Interviewer: The target is EngB, a probable GTP-binding protein from Pseudomonadota, and this sequence may be just one domain of it: MTTADEPNPLRAARFWRAATALDHLPPDDGAEVAFAGRSNAGKSSAINTLTGQAALARVSKTPGRTQELLFFCLDERRRLVDLPGYGYAATSAARRRDWGETIPAYFAARQCLRGLLLFMDVRHPLQVGDRQLLAIAGELALPVQPVLTKADKLGRGALNSALRSVERALA

The starting binder is a nanobody, numbered sequentially along its chain: EVQLVESGGGLVQAGGSLGLSCSASGLIFSSYAMGWYRQAPGKQREFVARISSGGQTAYADTVKGRFTISRDNAKNTVYLQMNSLKPEDTAVYYCSSWNLLFNEYWGQGTLVTVSS

In silico complex, binder last:
């Protein structure tokens, strides 16, 4: 039986568990959507806005050398997965290994993963890390939805130009 | 109301071919990813193939090279061409559509039986 839209399910998000690499992933059932982006792209603020929960990001305040995949349940079947942010490469060797090995392996193996939201600062879209992620997702036919952050920092002309540039790159 | 309706299932001999289709209504088809899943008796539903809104495809390892997913946005239809069928391909095949805001829909399924 197919159901219509539910009330905003993102508002029910609660931290569930963390996993390093592939060791402690939840069962591969239900549906997951991953959240990705550069560390400074406004992903945490956007997650808080989308979920309506200002405190949600605090559960990820204790980073180790290896960043974790943070799982937030919406209900018994649906999950958000907050991926480690990528930076301009000044990150630890463990973070580089994660994005070179662990994250692509997760994308490739995880059958319940429906796709990902890619958070980009509209003033600096399509950075190297963003393009690398898009290439991996494209090879795997994982749907990607861009979410442009910090739009209030641009005038209308600059915003329209940035949007057209992102649209062309994702076509 | 969103509806996904599969068709094309049936009995086919091993080594044969079968084409499935799934018609979608009640959604903006071109903005949804589409996929095929299957469930054999007593087993969990498993991924078969998916196709993004932009037409990029991915397949389960067990069907690569034998199955082809495609979509026709003008007809709101996704297809699964299944070649070189094996008895282990016997299952109910489900069409699914989703976007990344957790709007997800499933068809009722169509039975494919591959005899030896």
């Amino acid at each position: 039986m197919t159901t219509a839209d539910e009330p905003n399910p993102l508002r029910a998000a609660r931290f569930w568990r963390a996993a390093t690499a592939l060791d402690h992933l939840p069962p591969d059932d239900g549906a997951e959507v991953a959240f990705a982006g550069r560390s400074n792209a406004g992903k945490s603020s956007a997650i808080n806005t989308l979920t309506g929960q200002a405190a949600l990001a605090r559960v990820s305040k204790t980073p180790g050398r290896t960043q974790e995949l943070l799982f937030f349940c919406l209900d018994e079947r649906r999950r958000l997965v907050d991926l480690p942010g990528y930076g301009y490469a000044a990150t630890s060797a463990a973070r580089r290994r994660d994005w070179g090995e662990t994250i692509p392996a997760y994308f490739a193996a995880r059958q319940c993963l429906r796709g990902l939201l890619l958070f980009m600062d509209v003033r600096h879209p399509l950075q190297v890390g963003d393009r690398q992620l898009l290439a991996i997702a494209g090879e795997l036919a994982l749907p990607v939805q861009p979410v442009l952050t910090k739009a209030d920092k641009l005038g209308r002309g600059a915003l329209n130009s940035a949007l057209r540039s992102v649209e062309r790159a994702l076509a | 109301e969103v509806q996904l309706v599969e068709s094309g299932g049936g009995l086919v001999q091993a080594g044969g071919s079968l084409g499935l289709s799934c018609s979608a209504s009640g959604l903006i088809f071109s903005s949804y990813a589409m996929g095929w899943y299957r469930q054999a008796p007593g087993k969990q539903r498993e991924f078969v193939a998916r196709i993004s809104s932009g037409g990029q495809t991915a397949y389960a390892d067990t069907v690569k090279g034998r199955f082809t997913i495609s979509r026709d946005n003008a007809k709101n239809t996704v297809y699964l061409q299944m070649n070189s069928l094996k008895p282990e391909d016997t299952a109910v095949y489900y069409c699914s559509s989703w976007n990344l805001l957790f709007n997800e829909y499933w068809g009722q399924g169509t039975l494919v039986t591959v005899s030896s």

Where does it sit?

Designer: On several largely hydrophobic strands and their adjoining loops and helices. Its CDR3 covers the area around the target's Val33 and Arg114, while CDR2 lies against the target's Ala141. All structures and binding outcomes here are computed rather than measured.

Interviewer: Each candidate is compared with the parent, the best design so far. What comes of S52N in CDR2 with W98I in CDR3?

Designer: The pair is predicted to impair binding severely. In the parent, Ser52 grazes the target's Ala141, and Trp98 rests against the target's Arg114 and hydrogen-bonds to its backbone. The candidate cannot be placed reliably, and neither mutation can be singled out.

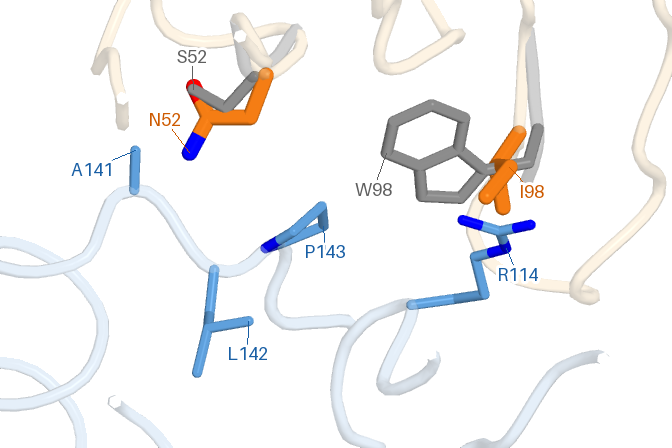
W98I and S52N overlaid on the parent's pose, with old side chains gray, new ones orange, and target residues, including Arg114 and Ala141, blue. Only one of the repeated predictions is pictured each time, with dashes for its possible hydrogen bonds; some don't hold up in repeat predictions, and the text doesn't count them.

Interviewer: And T57L with F102E?

Designer: That is a far poorer predicted binder, with no dependable pose. The parent's Thr57 hardly reaches the target, but its Phe102 nestles among the target's Leu10, Val33, Leu74, Arg78 and Leu80. Burying a charge in that mostly oily pocket is the likelier problem.

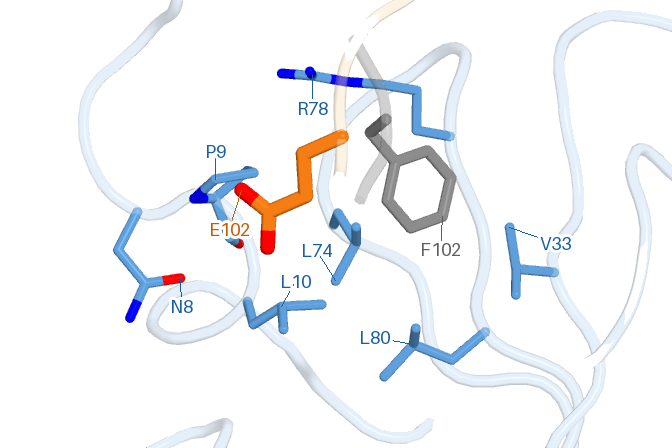
F102E overlaid on the parent's pose, among the target's Leu10, Val33 and Leu74.

Interviewer: What about G54Y and Q56N in CDR2?

Designer: They are predicted to improve binding, and both carry forward. The binder's Tyr54 reaches the target's Leu170, where glycine made no steady contact, while its Asn56 keeps glutamine's contacts with the target's Gly138 and Ala141. The added ring plausibly helps, though its effect is not isolated.

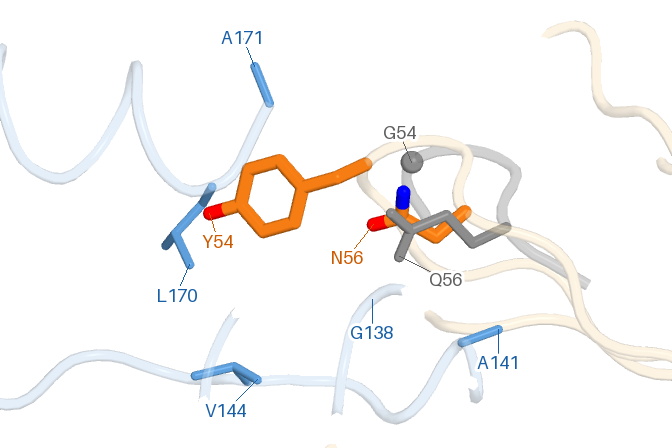
G54Y and Q56N beside the target's Gly138, Ala141 and Leu170.

Interviewer: How does S52N fare alone?

Designer: It gives a better predicted binder, which becomes the parent. Asparagine settles against the target's Ala141, which serine only brushed. This suggests W98I drove the earlier setback, although the parent differed.

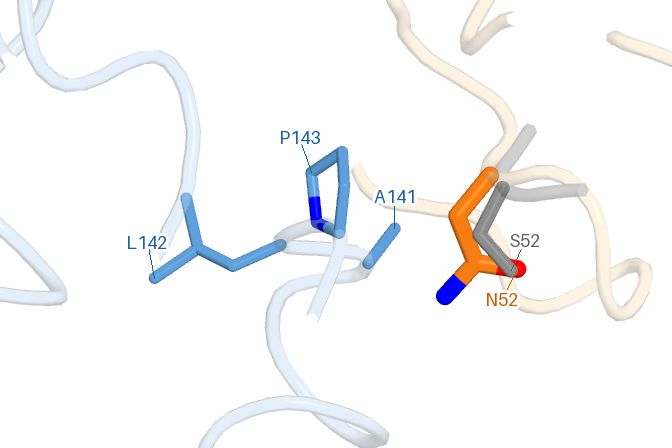
S52N beside the target's Ala141, Leu142 and Pro143.

Interviewer: L100I with Y105K, in CDR3?

Designer: This is expected to be a much weaker binder. Isoleucine, branching nearer the backbone, loses leucine's contacts with the target's Arg114, Val144 and Gln145, while lysine gives up only a faint touch. The binder's Asn52 gains a hydrogen bond, but its Tyr37 loses one. Poorer fit at position 100 may be responsible.

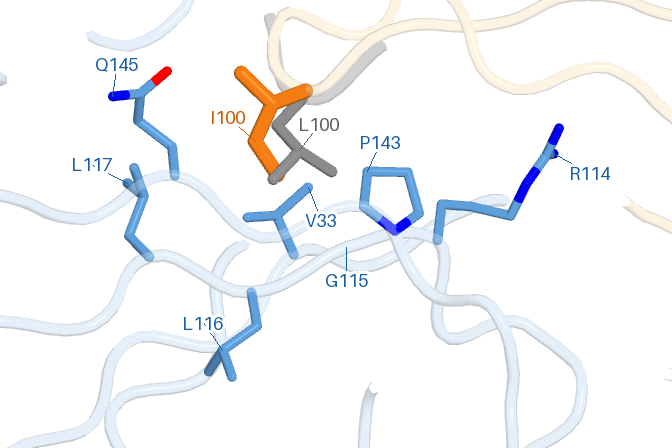
L100I among the target's Val33, Arg114 and Gln145.

Interviewer: What does N56F do?

Designer: It is predicted to impair binding. Phenylalanine keeps the contact with the target's Ala141 but loses its Gly138, so the small polar side chain seems to fit better.

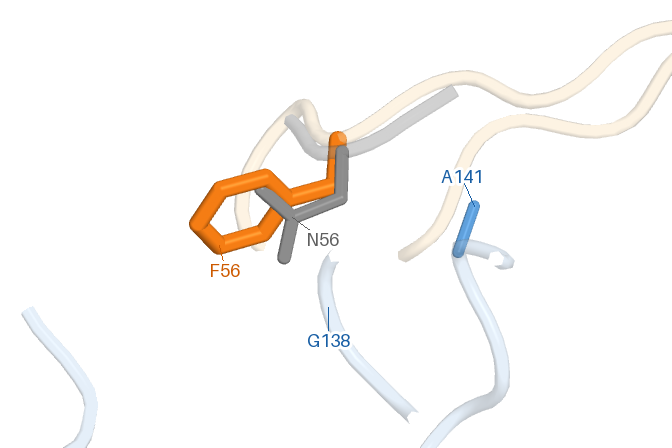
N56F beside the target's Gly138 and Ala141.

Interviewer: Y54F together with F102Y?

Designer: A far poorer predicted binder results, without a credible placement. One mutation strips a hydroxyl from the ring that now lies against the target's Leu170 and Ala171. The other adds one in the pocket around the target's Val33, where it may lack room or a partner. Either could matter.

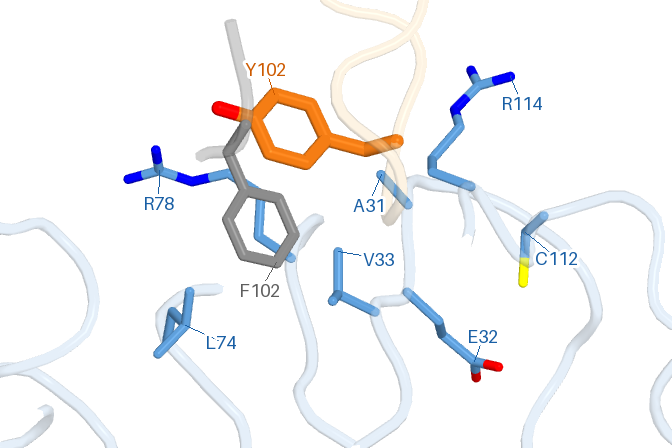
F102Y overlaid on the parent's pose, near the target's Val33, Leu74 and Arg78.

Interviewer: And Y54F with T57F?

Designer: These are predicted to impair binding greatly. The binder's Phe54 keeps the target's Leu170 but loses its Ala171, position 57 stays peripheral, and the binder's Asn52 slips off the target's Ala141. The tyrosine hydroxyl may help seat CDR2, but T57F could also contribute.

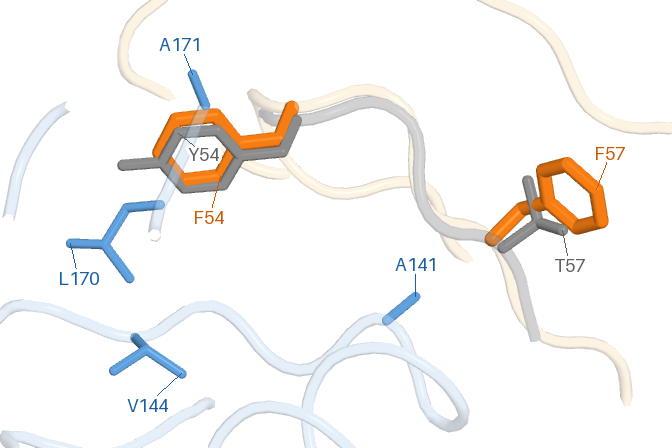
Y54F and T57F with the target's Ala141, Leu170 and Ala171.

Interviewer: What about R50G in CDR2?

Designer: The candidate is expected to be a far weaker binder. The parent's Arg50 hydrogen-bonds to the backbone of the target's Leu140 and lies along its Ala141 and Leu142. Glycine has no side chain for either job, and no reliable pose emerges.

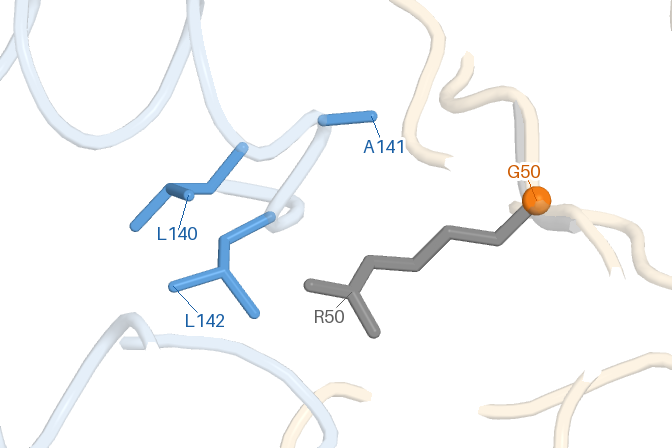
R50G overlaid on the parent's pose, by the target's Leu140, Ala141 and Leu142.

Interviewer: T57L combined with W98G?

Designer: That makes a much poorer predicted binder, whose position is uncertain. The parent's Thr57 only skims the surface, so losing tryptophan's ring and hydrogen bond at the target's Arg114 probably matters more.

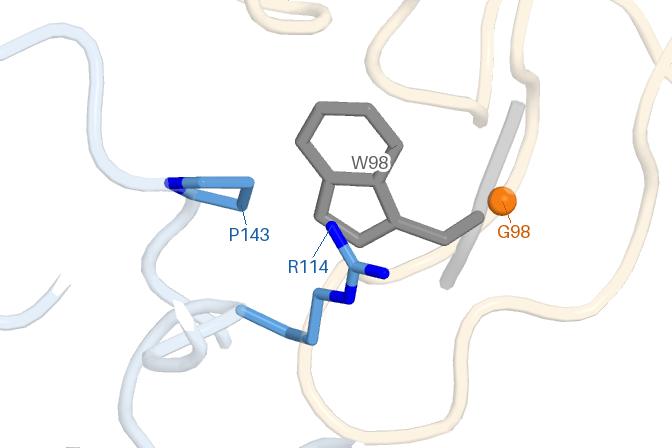
W98G overlaid on the parent's pose, by the target's Arg114 and Pro143.

Interviewer: How about R50L?

Designer: It is predicted to impair binding sharply, leaving no trustworthy pose. Leucine offers nonpolar bulk but cannot hydrogen-bond to the target's Leu140. Taken with glycine, this suggests arginine's reach and polar tip are what count.

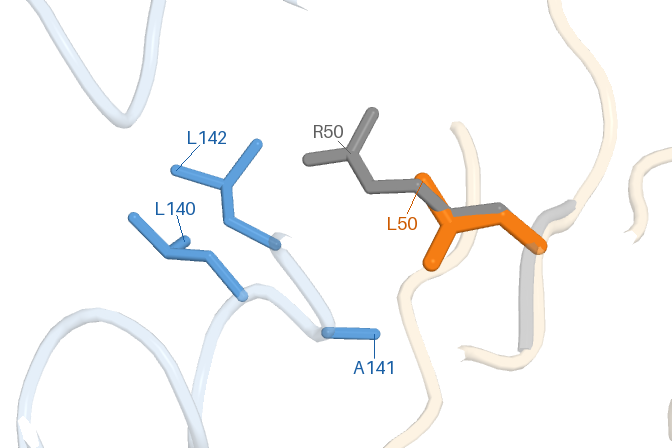
R50L overlaid on the parent's pose, against the target's Leu140, Ala141 and Leu142.

Interviewer: N52S with A58V, both in CDR2?

Designer: This is a far poorer predicted binder. Serine meets the target's Pro143 instead of Ala141, valine adds the target's Ala141 to alanine's contact with Leu140, and the binder's Tyr54 loses the target's Ala171. Undoing S52N probably costs something, while valine's share is unclear.

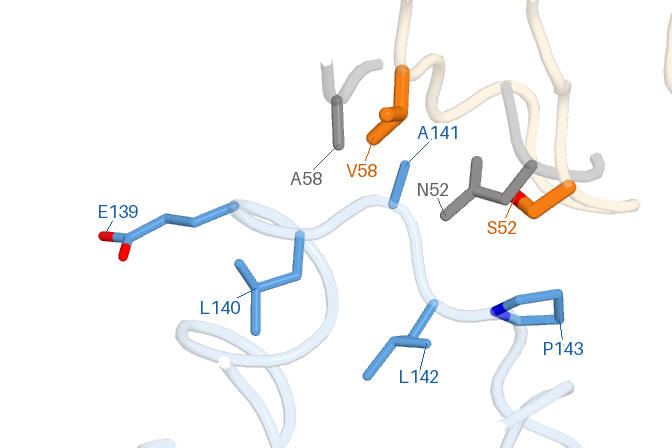
N52S and A58V along the target's Leu140, Ala141 and Pro143.

Interviewer: What happens with F102Q and Y105F?

Designer: The result is expected to be a much weaker binder, and it has no convincing placement. The parent's Tyr105 is marginal, so suspicion falls on polar glutamine replacing the ring in the target's hydrophobic pocket.

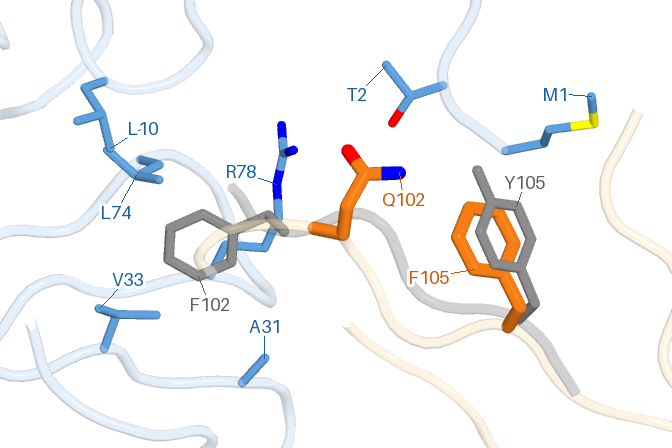
F102Q and Y105F overlaid on the parent's pose, with the target's Thr2, Val33 and Leu74.

Interviewer: And F102I by itself?

Designer: It is predicted to impair binding heavily. Isoleucine gains a backbone hydrogen bond to the target's Arg78 but loses its Leu10, Ala31 and Leu80, and the binder's Leu100 leaves the target's Leu116. Being hydrophobic is apparently insufficient without a ring's breadth.

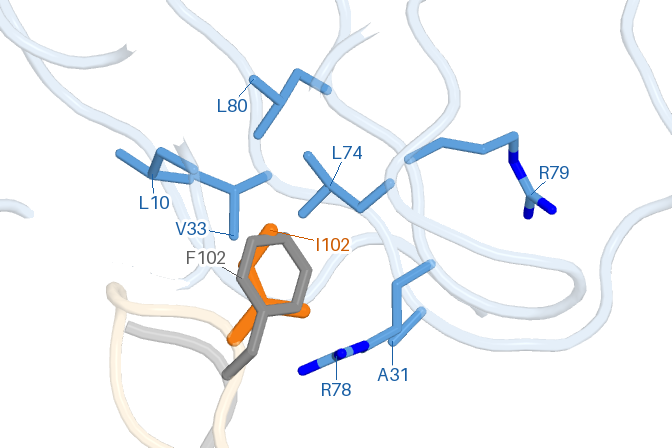
F102I among the target's Leu10, Val33, Arg78 and Leu80.

Interviewer: L100I with F102W?

Designer: That is a poorer predicted binder. Tryptophan keeps phenylalanine's contacts and hydrogen-bonds to the backbone of the target's Arg79, and the binder's Glu104 gains a salt bridge to the target's Arg77. Isoleucine, however, loses the target's Arg114, Pro143 and Val144. That may outweigh the gains, though tryptophan's own effect is unknown.

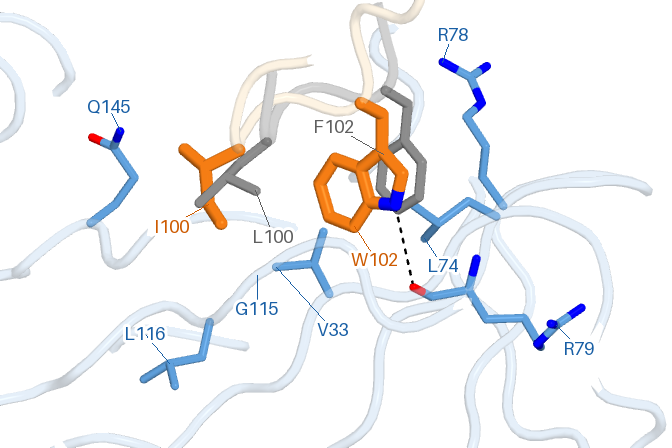
L100I and F102W with the target's Val33, Arg79 and Gln145.

Interviewer: What of N52S with W98H?

Designer: Together they are predicted to impair binding greatly, with no dependable pose. Serine reverses a favorable mutation beside the target's Ala141, and histidine offers the target's Arg114 a smaller, more polar ring. Both may contribute.

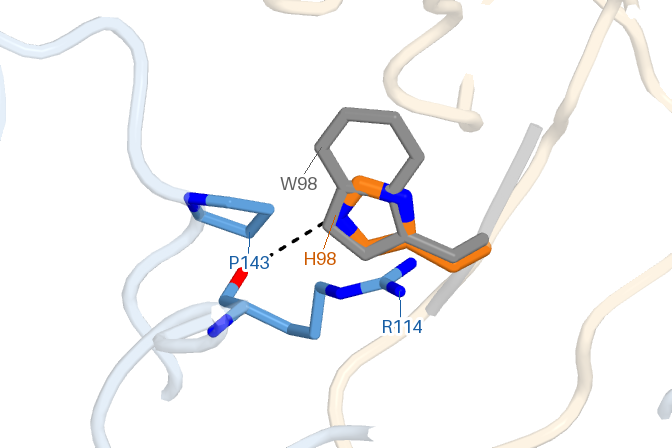
W98H near the target's Arg114 and Pro143.

Interviewer: And W98F with L101P?

Designer: This is expected to be a stronger binder, and it becomes the parent. Phenylalanine still rests on the target's Arg114, without tryptophan's hydrogen bond. Proline brushes the target's Pro9, as leucine did, plus its Leu10 and Val33. The binder's Phe47 gains a backbone hydrogen bond to the target's Gln111, and Glu104 on the binder now presses against that arginine, while the binder's Tyr37, Asn56 and Leu100 lose contacts. Proline may stiffen CDR3 usefully, but the credit cannot be divided.

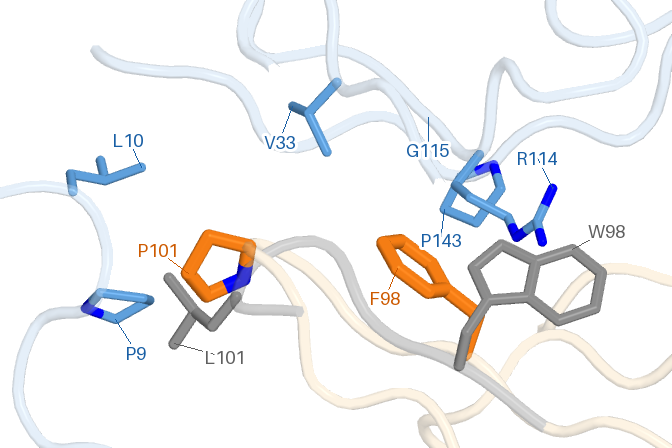
W98F and L101P with the target's Pro9, Val33 and Arg114.

Interviewer: T57R with F98V?

Designer: The pair yields a poorer predicted binder. Arginine stays peripheral, valine still meets the target's Arg114, and the binder's Leu100 trades the target's Val33 for Leu116 and Leu117. These contacts do not clearly explain the decline.

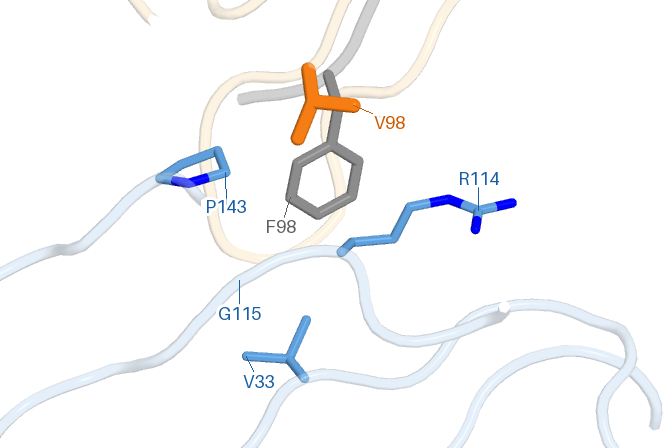
F98V near the target's Val33, Arg114 and Pro143.

Interviewer: Which design comes out best overall?

Designer: The one carrying S52N, G54Y, Q56N, W98F and L101P, a far better predicted binder than the start, with a confidently modelled interface: EVQLVESGGGLVQAGGSLGLSCSASGLIFSSYAMGWYRQAPGKQREFVARINSYGNTAYADTVKGRFTISRDNAKNTVYLQMNSLKPEDTAVYYCSSFNLPFNEYWGQGTLVTVSS

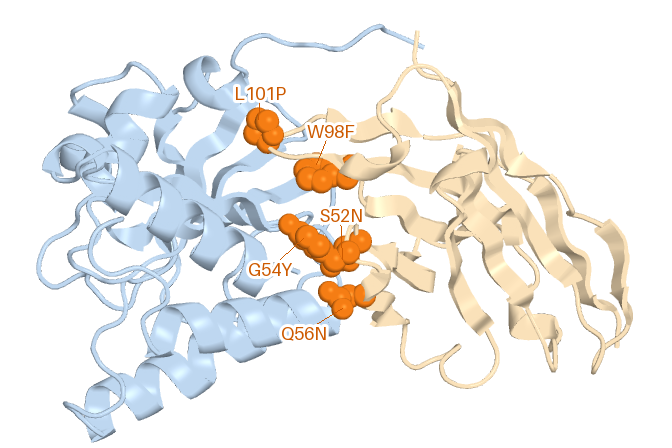
The final complex, with the target pale blue, the binder pale orange and side chains that differ from the start as orange spheres.

Interviewer: So what does this target want from a binder?

Designer: In CDR3, the predictions favor closely fitted hydrophobic side chains: Phe102 in the pocket around the target's Val33, and Leu100 across the neighboring strands. They favor Phe98, paired with Pro101, against the target's Arg114, which also forms a salt bridge with the binder's Glu104.

In CDR2, they favor Arg50 reaching the target's backbone, compact asparagines at 52 and 56 beside the target's Ala141, and Tyr54 against the target's Leu170.

They argue against glycine or leucine at binder position 50, phenylalanine at 56 and isoleucine at 102. Polar residues at 102, isoleucine at 100 and small or nonaromatic residues at 98 also look unfavorable, though that evidence comes only from paired mutations.